# A nanobody interface on a phosphopantetheine-binding protein

One helical valine of the target is held in two ways: the starting nanobody packs against it and hydrogen-bonds to its backbone. The target is a phosphopantetheine-binding protein from *Streptomyces gilvifuscus*, possibly a single domain of it. All structures here are computed, and each outcome reflects a prediction about the interface, not a measured affinity.

Target sequence: VFDSADAATQPGTEAEQLIADIWSEVLDLPGLDIHTNFFALGGHSLLATRIVSRLRAALNTDIPLALIFDNPTIHTMAIALEELLLETVAEPTAADGASIERTPS

Starting nanobody: QVQLQESGGGLVQAGGSLRLSCAASGNISNIIAAGWYRQAPGKEREFVAGIIVFGRIRYADSVKGRFTISRDNAKNTVYLQMNSLKPEDTAVYYCAVTTRLTRGRGRSADYWGQGTQVTVSS

The predicted pose of the binder on its target:
């Protein structure tokens, strides 16, 4: 039996599930379709800021606010998030070599 | 605190195969990404392959189609299957993981293994 419908596509990846959970909490809407536009759900800049803030906390990563504005569905936001994490894996870092950190003043 | 132990390196003829393993122990629930890197004598360490917590994978161009990264979450182990090996693949191979980043996105790997030597003879 084919169990998905175009109008009610549920999260199919772990990134989609994380993002869907955050959107549901912030928007107070259960059962979100991963293809529905954030702004069509009543989203606006304050709610976008809350979503990104929760995502930053969940991943300990400085997720840009532009992520949701440029990628305004759960599906597209998940893809963009995955690409962001993949870029950070590809950069060499300094567990036994040089660090790229700056000391704050 | 995460401890990483690489294994599976050795000497192999060109065209051969090796499988590297990276077993993780300690406080491993916070790992969000893992990768393989290599360093040949006199060269900078370079990225080989990586896998994120969500399962997406990236390879360096020089190894695409020949190497496959995978993981076994039940064993807390990341693998690198290396096929069609070339003398140019000779290097020390390091496993590294990223836990939650405390300084934002400028860092990717927090913990490194000690490395395993791979030598490919012609």
């Amino acid at each position: 039996v084919f169990d998905s419908a175009d109008a009610a596509t549920q999260p199919g990846t772990e990134a989609e599930q994380l993002i869907a959970d955050i959107w549901s909490e912030v928007l107070d809407l259960p059962g979100l379709d991963i293809h529905t536009n954030f702004f069509a759900l009543g989203g606006h800049s304050l709610l976008a800021t809350r979503i990104v803030s929760r995502l930053r906390a969940a991943l300990n990563t400085d997720i840009p606010l532009a992520l949701i504005f440029d990628n305004p569905t759960i599906h597209t936001m998940a893809i963009a998030l995955e690409e962001l994490l993949l870029e950070t894996v590809a950069e060499p870092t300094a567990a036994d070599g040089a660090s790229i950190e700056r000391t704050p003043s | 605190q995460v401890q990483l132990q690489e294994s599976g390196g050795g000497l192999v003829q060109a065209g051969g195969s090796l499988r590297l393993s990276c077993a993780a122990s300690g406080n491993i629930s916070n790992i969000i990404a893992a990768g393989w890197y290599r360093q040949a004598p006199g060269k900078e360490r370079e990225f080989v392959a990586g896998i994120i917590v969500f399962g997406r994978i990236r390879y360096a161009d020089s190894v695409k189609g020949r190497f496959t990264i995978s993981r076994d979450n039940a064993k807390n182990t990341v693998y690198l299957q290396m096929n069609s090996l070339k003398p140019e693949d000779t290097a020390v191979y390091y496993c590294a993981v990223t836990t939650r980043l405390t300084r934002g996105r400028g860092r990717s790997a927090d913990y490194w293994g000690q490395g395993t030597q791979v030598t490919v003879s012609s």

Numbering is sequential along each chain. The valine is Val89, met by the binder's framework residues Tyr37 and Phe47. Binder CDR2 lies across the target's Leu85, Leu86 and neighbouring glutamates, while CDR3 reaches the loop around target Asn60. Each step mutates the reference, the best design so far.

## 1. R58I

R58I, in CDR2, is predicted to be neutral and is not kept. The binder's arginine forms a salt bridge with target Glu83 and packs against Leu86; isoleucine retains only the packing. The salt bridge appears dispensable, although the pose shifts and new contacts elsewhere could be compensating.

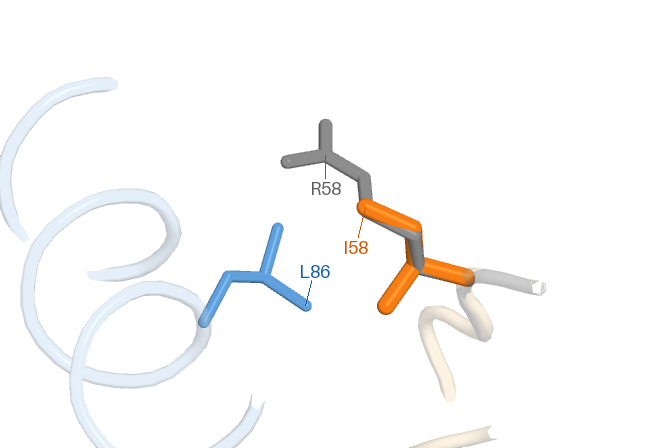
R58I beside target Leu86, with the old side chain in gray, the new one in orange and target residues in blue. Throughout, dashed lines are the polar contacts of just the one model drawn; the text goes by what most predictions agree on, which may be fewer bonds.

## 2. R100P

With R100P in CDR3, computed binding stays about level, so the reference stands. Proline rests against target Asn60 as arginine does, in a somewhat shifted pose. This contact seems to need neither a long side chain nor a positive charge.

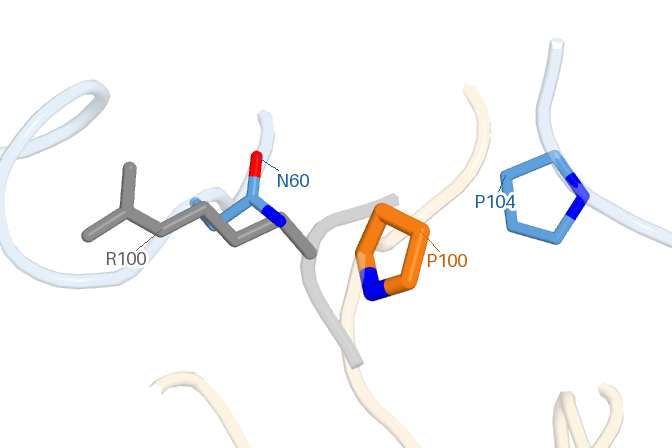
R100P with target Asn60 and Pro104.

## 3. I52F

The CDR2 mutation I52F is predicted to diminish binding sharply and is discarded. Isoleucine nestles against target Glu82, Leu85 and Leu86, whereas the phenylalanine variant cannot be placed reliably. Both side chains are hydrophobic, which suggests that the larger, rigid ring does not fit.

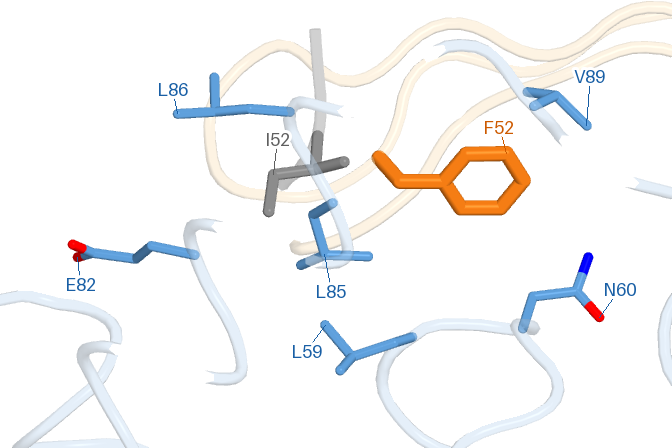
I52F among target Leu59, Asn60, Glu82, Leu85, Leu86 and Val89.

## 4. T98L

T98L, in CDR3, is predicted to boost binding and becomes the reference. Threonine has no lasting contact with the target, but the longer leucine reaches target Thr88. As the pose adjusts, binder Leu101 meets target Leu84, and binder Arg56 loses its salt bridge to Glu83. Added nonpolar packing plausibly outweighs that loss.

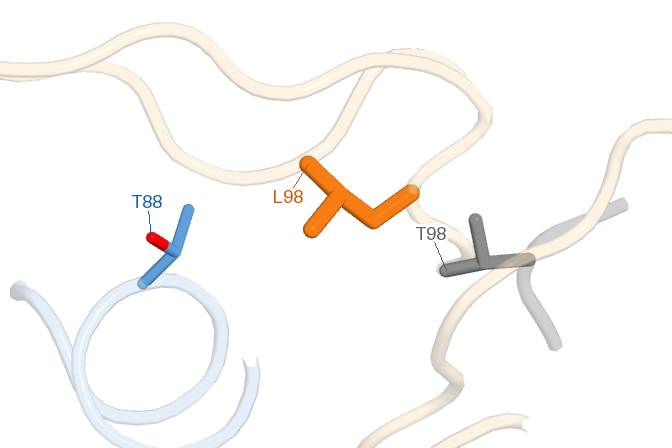
T98L next to target Thr88.

## 5. F54K

F54K, in CDR2, makes the design far less likely to bind, by the model, and is dropped. The phenylalanine sits among target Glu14, Ala15, Leu18, Leu59, Leu81 and Leu85. With lysine the binder adopts another pose, in which this residue meets only Thr13. Burying a charge among those leucines would probably be costly.

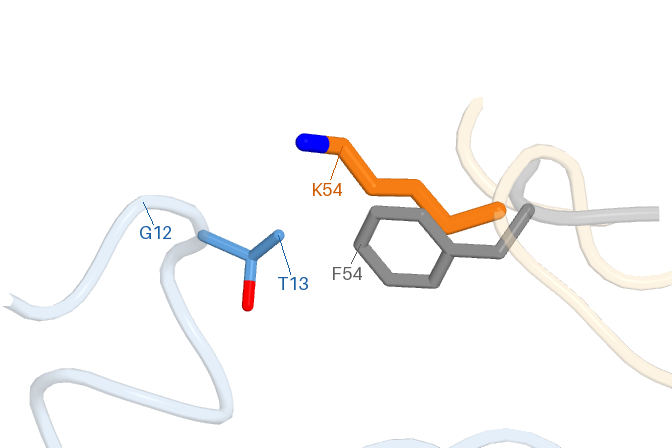
F54K with target Gly12 and Thr13.

## 6. R58T

The R58T variant is predicted to bind about as well as the reference and is not retained. The pose moves, and threonine keeps the CDR2 contact with target Leu86 while giving up the salt bridge to Glu83. As in step 1, a short, uncharged side chain seems sufficient.

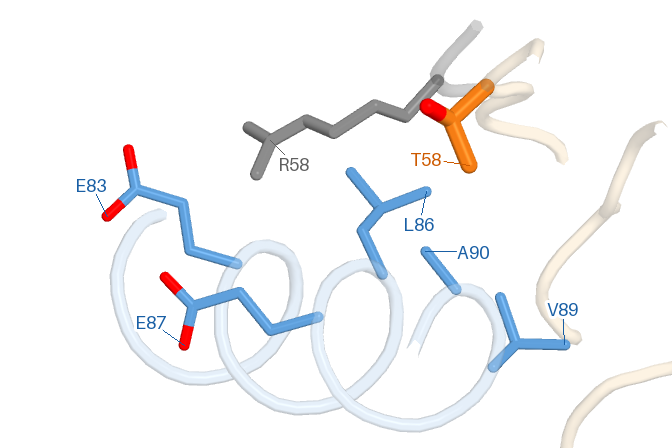
R58T near target Glu83, Leu86, Glu87, Val89 and Ala90.

## 7. R107Y

R107Y, in CDR3, leaves computed binding essentially unchanged, and the reference stays. Arginine lies against target Ala95, while tyrosine only grazes Arg102, so the position looks peripheral. Binder Arg56 recovers its salt bridge to target Glu83 without evident benefit.

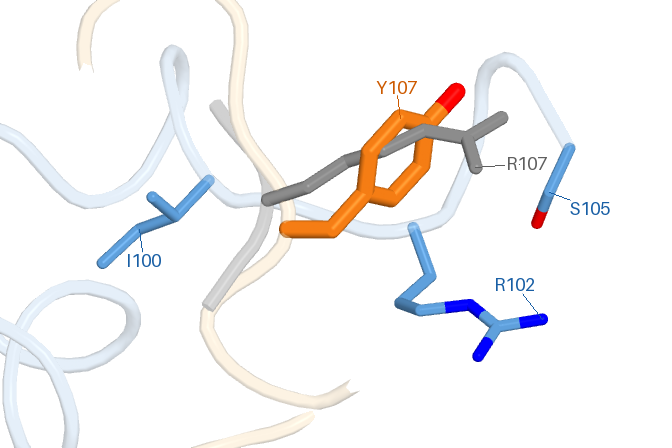
R107Y with target Ile100, Arg102 and Ser105.

## 8. Y111E

Y111E is predicted to be neutral and is set aside. Neither tyrosine nor glutamate engages the target consistently from this CDR3 position, which probably explains why so different a side chain is tolerated. The bridge from binder Arg56 to target Glu83 again returns without a net gain.

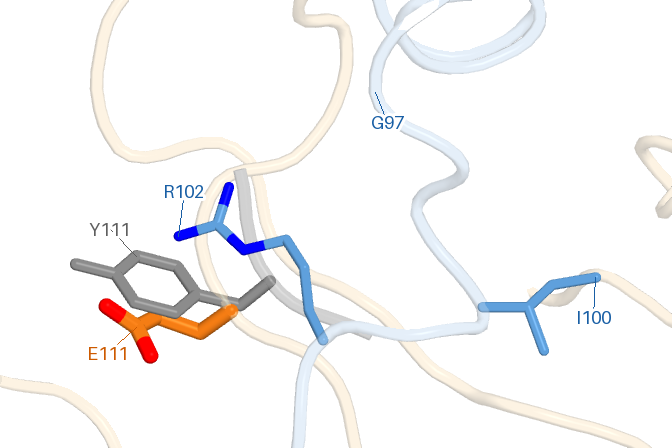
Y111E with target Gly97, Ile100 and Arg102.

## 9. I52K

With I52K in CDR2, computed binding goes down steeply, and the mutation is rejected. The isoleucine's fit against target Glu82, Leu85 and Leu86 gives way to no dependable pose, even though lysine could in principle pair with the glutamate. Together with step 3, this suggests a need for a compact, nonpolar side chain.

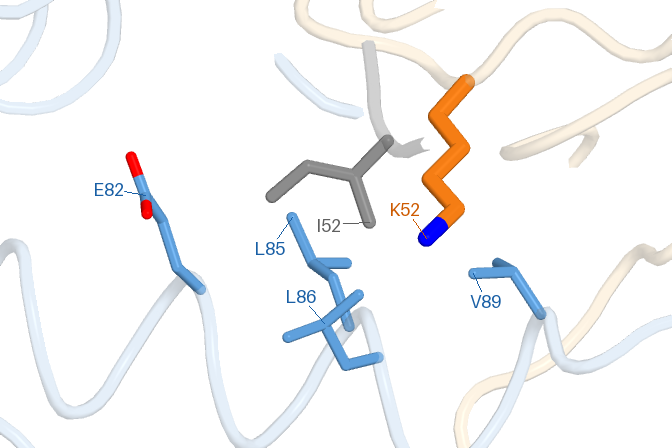
I52K among target Glu82, Leu85, Leu86 and Val89.

## 10. D110F

The CDR3 variant D110F is predicted to bind better and takes over as the reference. Aspartate makes no persistent contact, whereas phenylalanine covers target Thr88, Val89 and Pro92, a largely nonpolar surface suited to a ring.

The pose shifts, bringing binder Arg100 onto target Ala58 and binder Trp112 onto Pro92. Binder Leu98 leaves target Thr88, and binder Leu101 leaves Thr61 and Leu84. The aromatic packing seems to more than repay these losses.

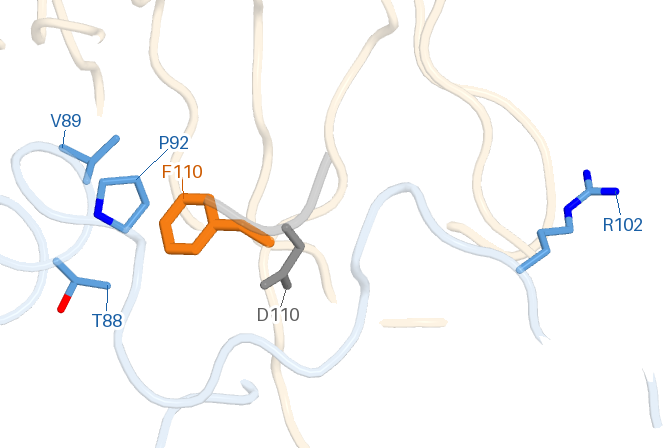
D110F with target Thr88, Val89, Pro92 and Arg102.

## 11. S108Y

S108Y, in CDR3, is predicted to be deleterious and is not kept. Serine donates a hydrogen bond to the backbone of target Asn60. Tyrosine packs against Asn60 and bonds to it through its own backbone, while binder Arg100 loses its packing on target Ala58. The ring may crowd this loop.

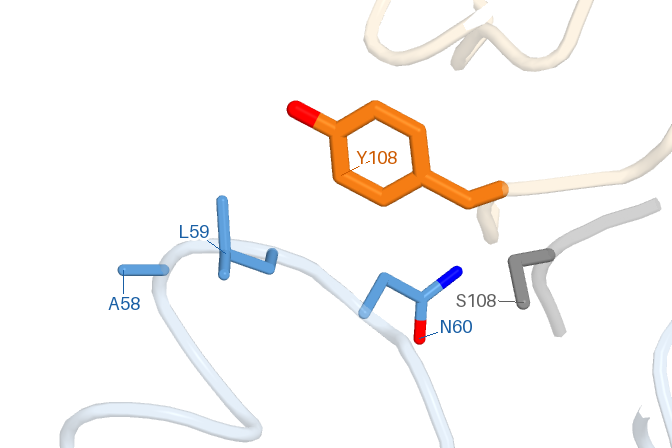
S108Y beside target Ala58, Leu59 and Asn60.

## 12. S108G

Computed binding hardly moves with S108G, and the reference is unchanged. Glycine gives up the serine's hydrogen bond and merely brushes target Asn60. Since losing the side chain is tolerated and enlarging it is not, small size probably matters more here than the bond.

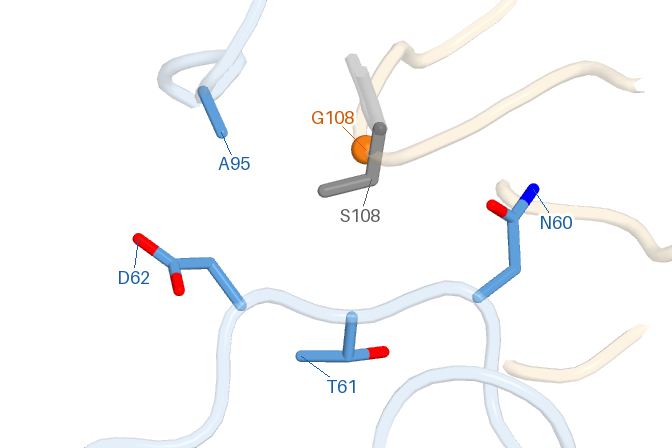
S108G near target Asn60, Thr61, Asp62 and Ala95.

## 13. V53A, F54G and R100Q

Together, V53A and F54G in CDR2 and R100Q in CDR3 are predicted to bind much worse, and none is kept. No reliable pose emerges. In the reference, binder Val53 only skims the target, Arg100 bonds to the backbone of target Ala58, and Phe54 fills the leucine-rich pocket. Emptying that pocket is a plausible cause, given step 5, but the mutations cannot be separated.

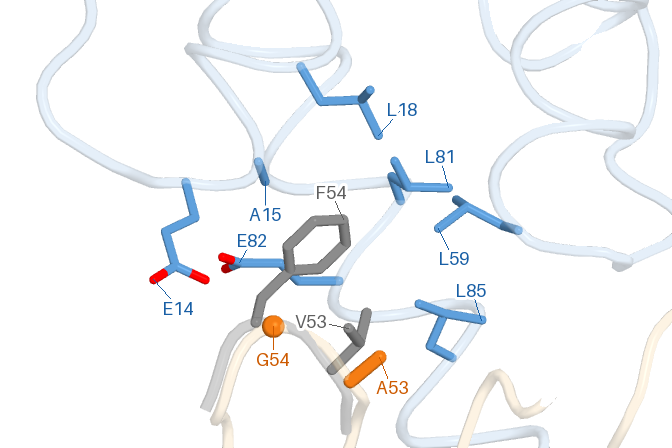
F54G and V53A, laid onto the earlier design's pose, with target Glu14, Ala15, Leu18, Leu59, Leu81, Glu82 and Leu85.

## 14. G35D, L98F and Y111P

Combining G35D in CDR1 with L98F and Y111P in CDR3 is predicted to be strongly deleterious, and the set is abandoned. The variant has no trustworthy pose. In the reference, binder Gly35 lightly touches target Val89, Leu98 grazes Asn60 and Thr61, and Tyr111 has no stable contact. A charge beside the valine, a bulkier ring or a proline-constrained backbone could each be responsible.

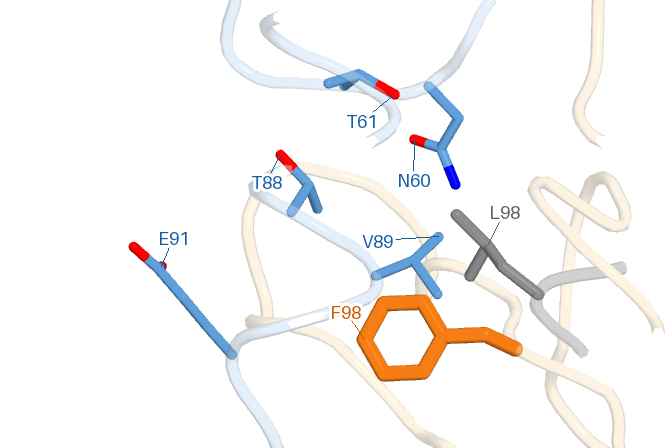
L98F with target Asn60, Thr61, Thr88, Val89 and Glu91.

## 15. F54L, R100Y and Y111H

Computed binding falls a long way with F54L in CDR2 plus R100Y and Y111H in CDR3, so the reference stands. Leucine keeps target Ala15, Leu59 and Leu81 but loses Glu14, Leu18, Glu82 and Leu85. Tyrosine rests on target Asn60 in place of the arginine's bond to Ala58, and position 111 stays disengaged.

In the shifted pose, binder Leu98 regains target Thr88, but binder Ile32 leaves Leu59 and Leu85. An underfilled pocket would agree with the other position 54 variants, although F54L is not tested alone.

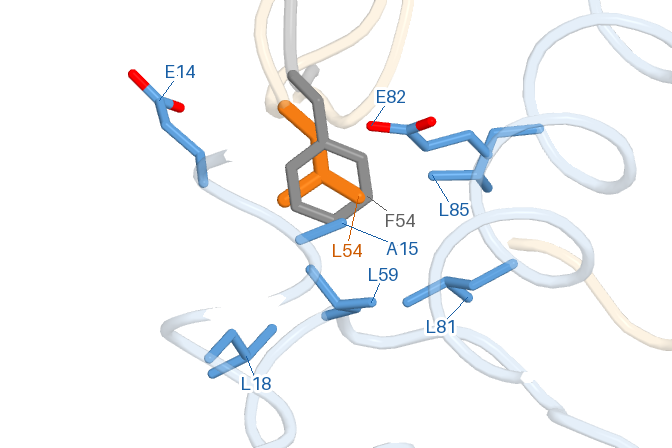
F54L among target Glu14, Ala15, Leu18, Leu59, Leu81, Glu82 and Leu85.

## 16. I32L, G50W and S108L

The variant carrying I32L, G50W and S108L, one in each CDR, is much less likely to bind, by the model, and is discarded. Its placement is uncertain. In the reference, binder Ile32 lies against target Leu59 and Leu85, Gly50 just reaches Val89, and Ser108 bonds to Asn60. Added bulk at positions 50 and 108 may cause crowding, but no mutation is isolated.

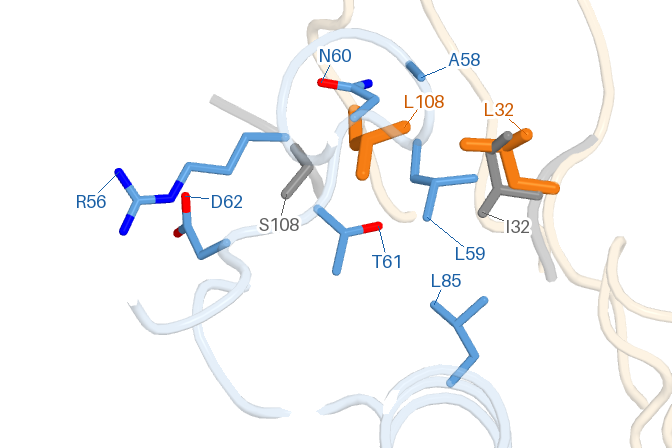
S108L and I32L, laid onto the earlier design's pose, with target Arg56, Ala58, Leu59, Asn60, Thr61, Asp62 and Leu85.

## 17. G106P

G106P, in CDR3, is predicted to be neutral and is not carried forward. Neither residue makes steady contact with the target, and the loop apparently accommodates the stiffer proline.

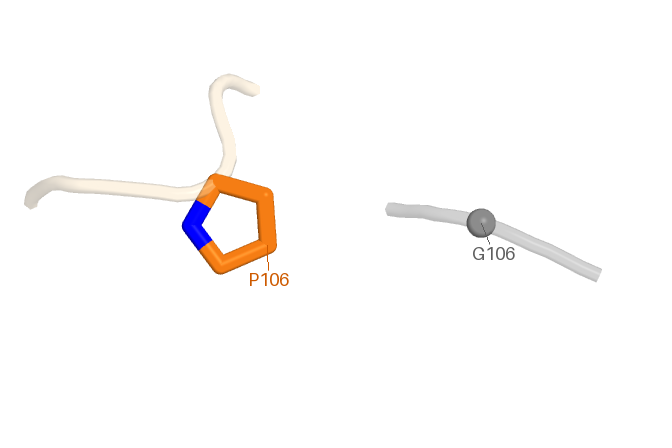
G106P, with no target residue close enough to be drawn.

## 18. A33L, R100N and R103G

Computed binding goes up with A33L in CDR1 and R100N and R103G in CDR3, and all three enter the reference. Alanine contacts only target Val89, whereas leucine spans Leu85, Thr88 and Val89. Asparagine preserves the arginine's hydrogen bond to the backbone of target Ala58, and position 103 remains out of contact. Binder Leu98 settles on target Asn60, while binder Ile32 loses Leu85. The leucine's wider nonpolar coverage is an attractive explanation, but the gain belongs to the set.

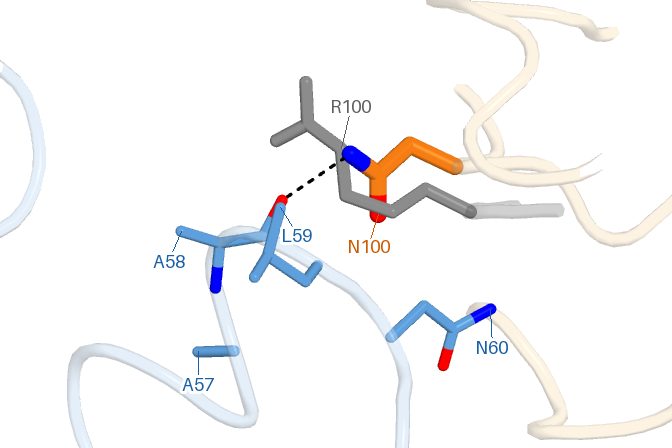
R100N beside target Ala57, Ala58, Leu59 and Asn60.

## What the target wants from a binder

The best design carries A33L, T98L, R100N, R103G and D110F. It is predicted to bind far better than the starting nanobody, with a confidently modelled interface.

Final nanobody: QVQLQESGGGLVQAGGSLRLSCAASGNISNIILAGWYRQAPGKEREFVAGIIVFGRIRYADSVKGRFTISRDNAKNTVYLQMNSLKPEDTAVYYCAVLTNLTGGRGRSAFYWGQGTQVTVSS

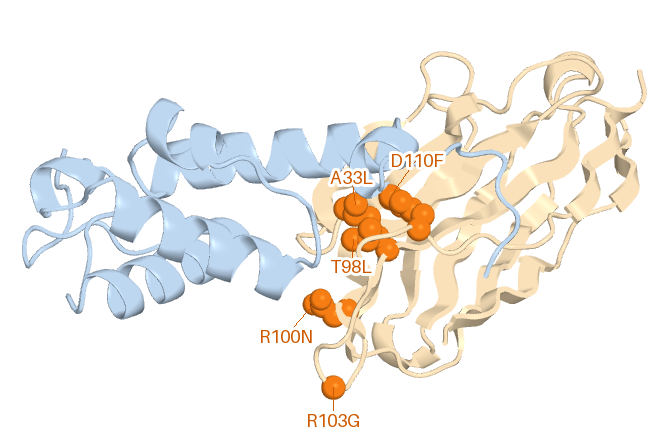
The final complex, with the target in pale blue, the binder in pale orange and side chains that differ from the start as orange spheres.

The predictions favor well-fitted hydrophobic packing on the target's helices. Binder position 54 is best served by phenylalanine, in the pocket lined by target Leu18, Leu59, Leu81 and Leu85, and position 52 by a compact isoleucine against Leu85 and Leu86. Around target Thr88, Val89 and Pro92, the favored design places an aromatic ring at 110 and a leucine at 33, the latter tested only in combination, alongside framework Tyr37, Phe47 and Trp112.

At the target's Ala58 to Asn60 segment, the predictions favor leucine at binder position 98 and a small residue at 108, with Asn100 bonding to the backbone. Salt bridges to target Glu83 appear optional, and binder positions 58, 106, 107 and 111 tolerate the single mutations tried. The changes to avoid are lysine at 52 or 54, a ring at 52 and bulk at 108. Shrinking Phe54 or enlarging the glycines at 35 and 50 is also suspect, though that evidence comes only from combined mutations.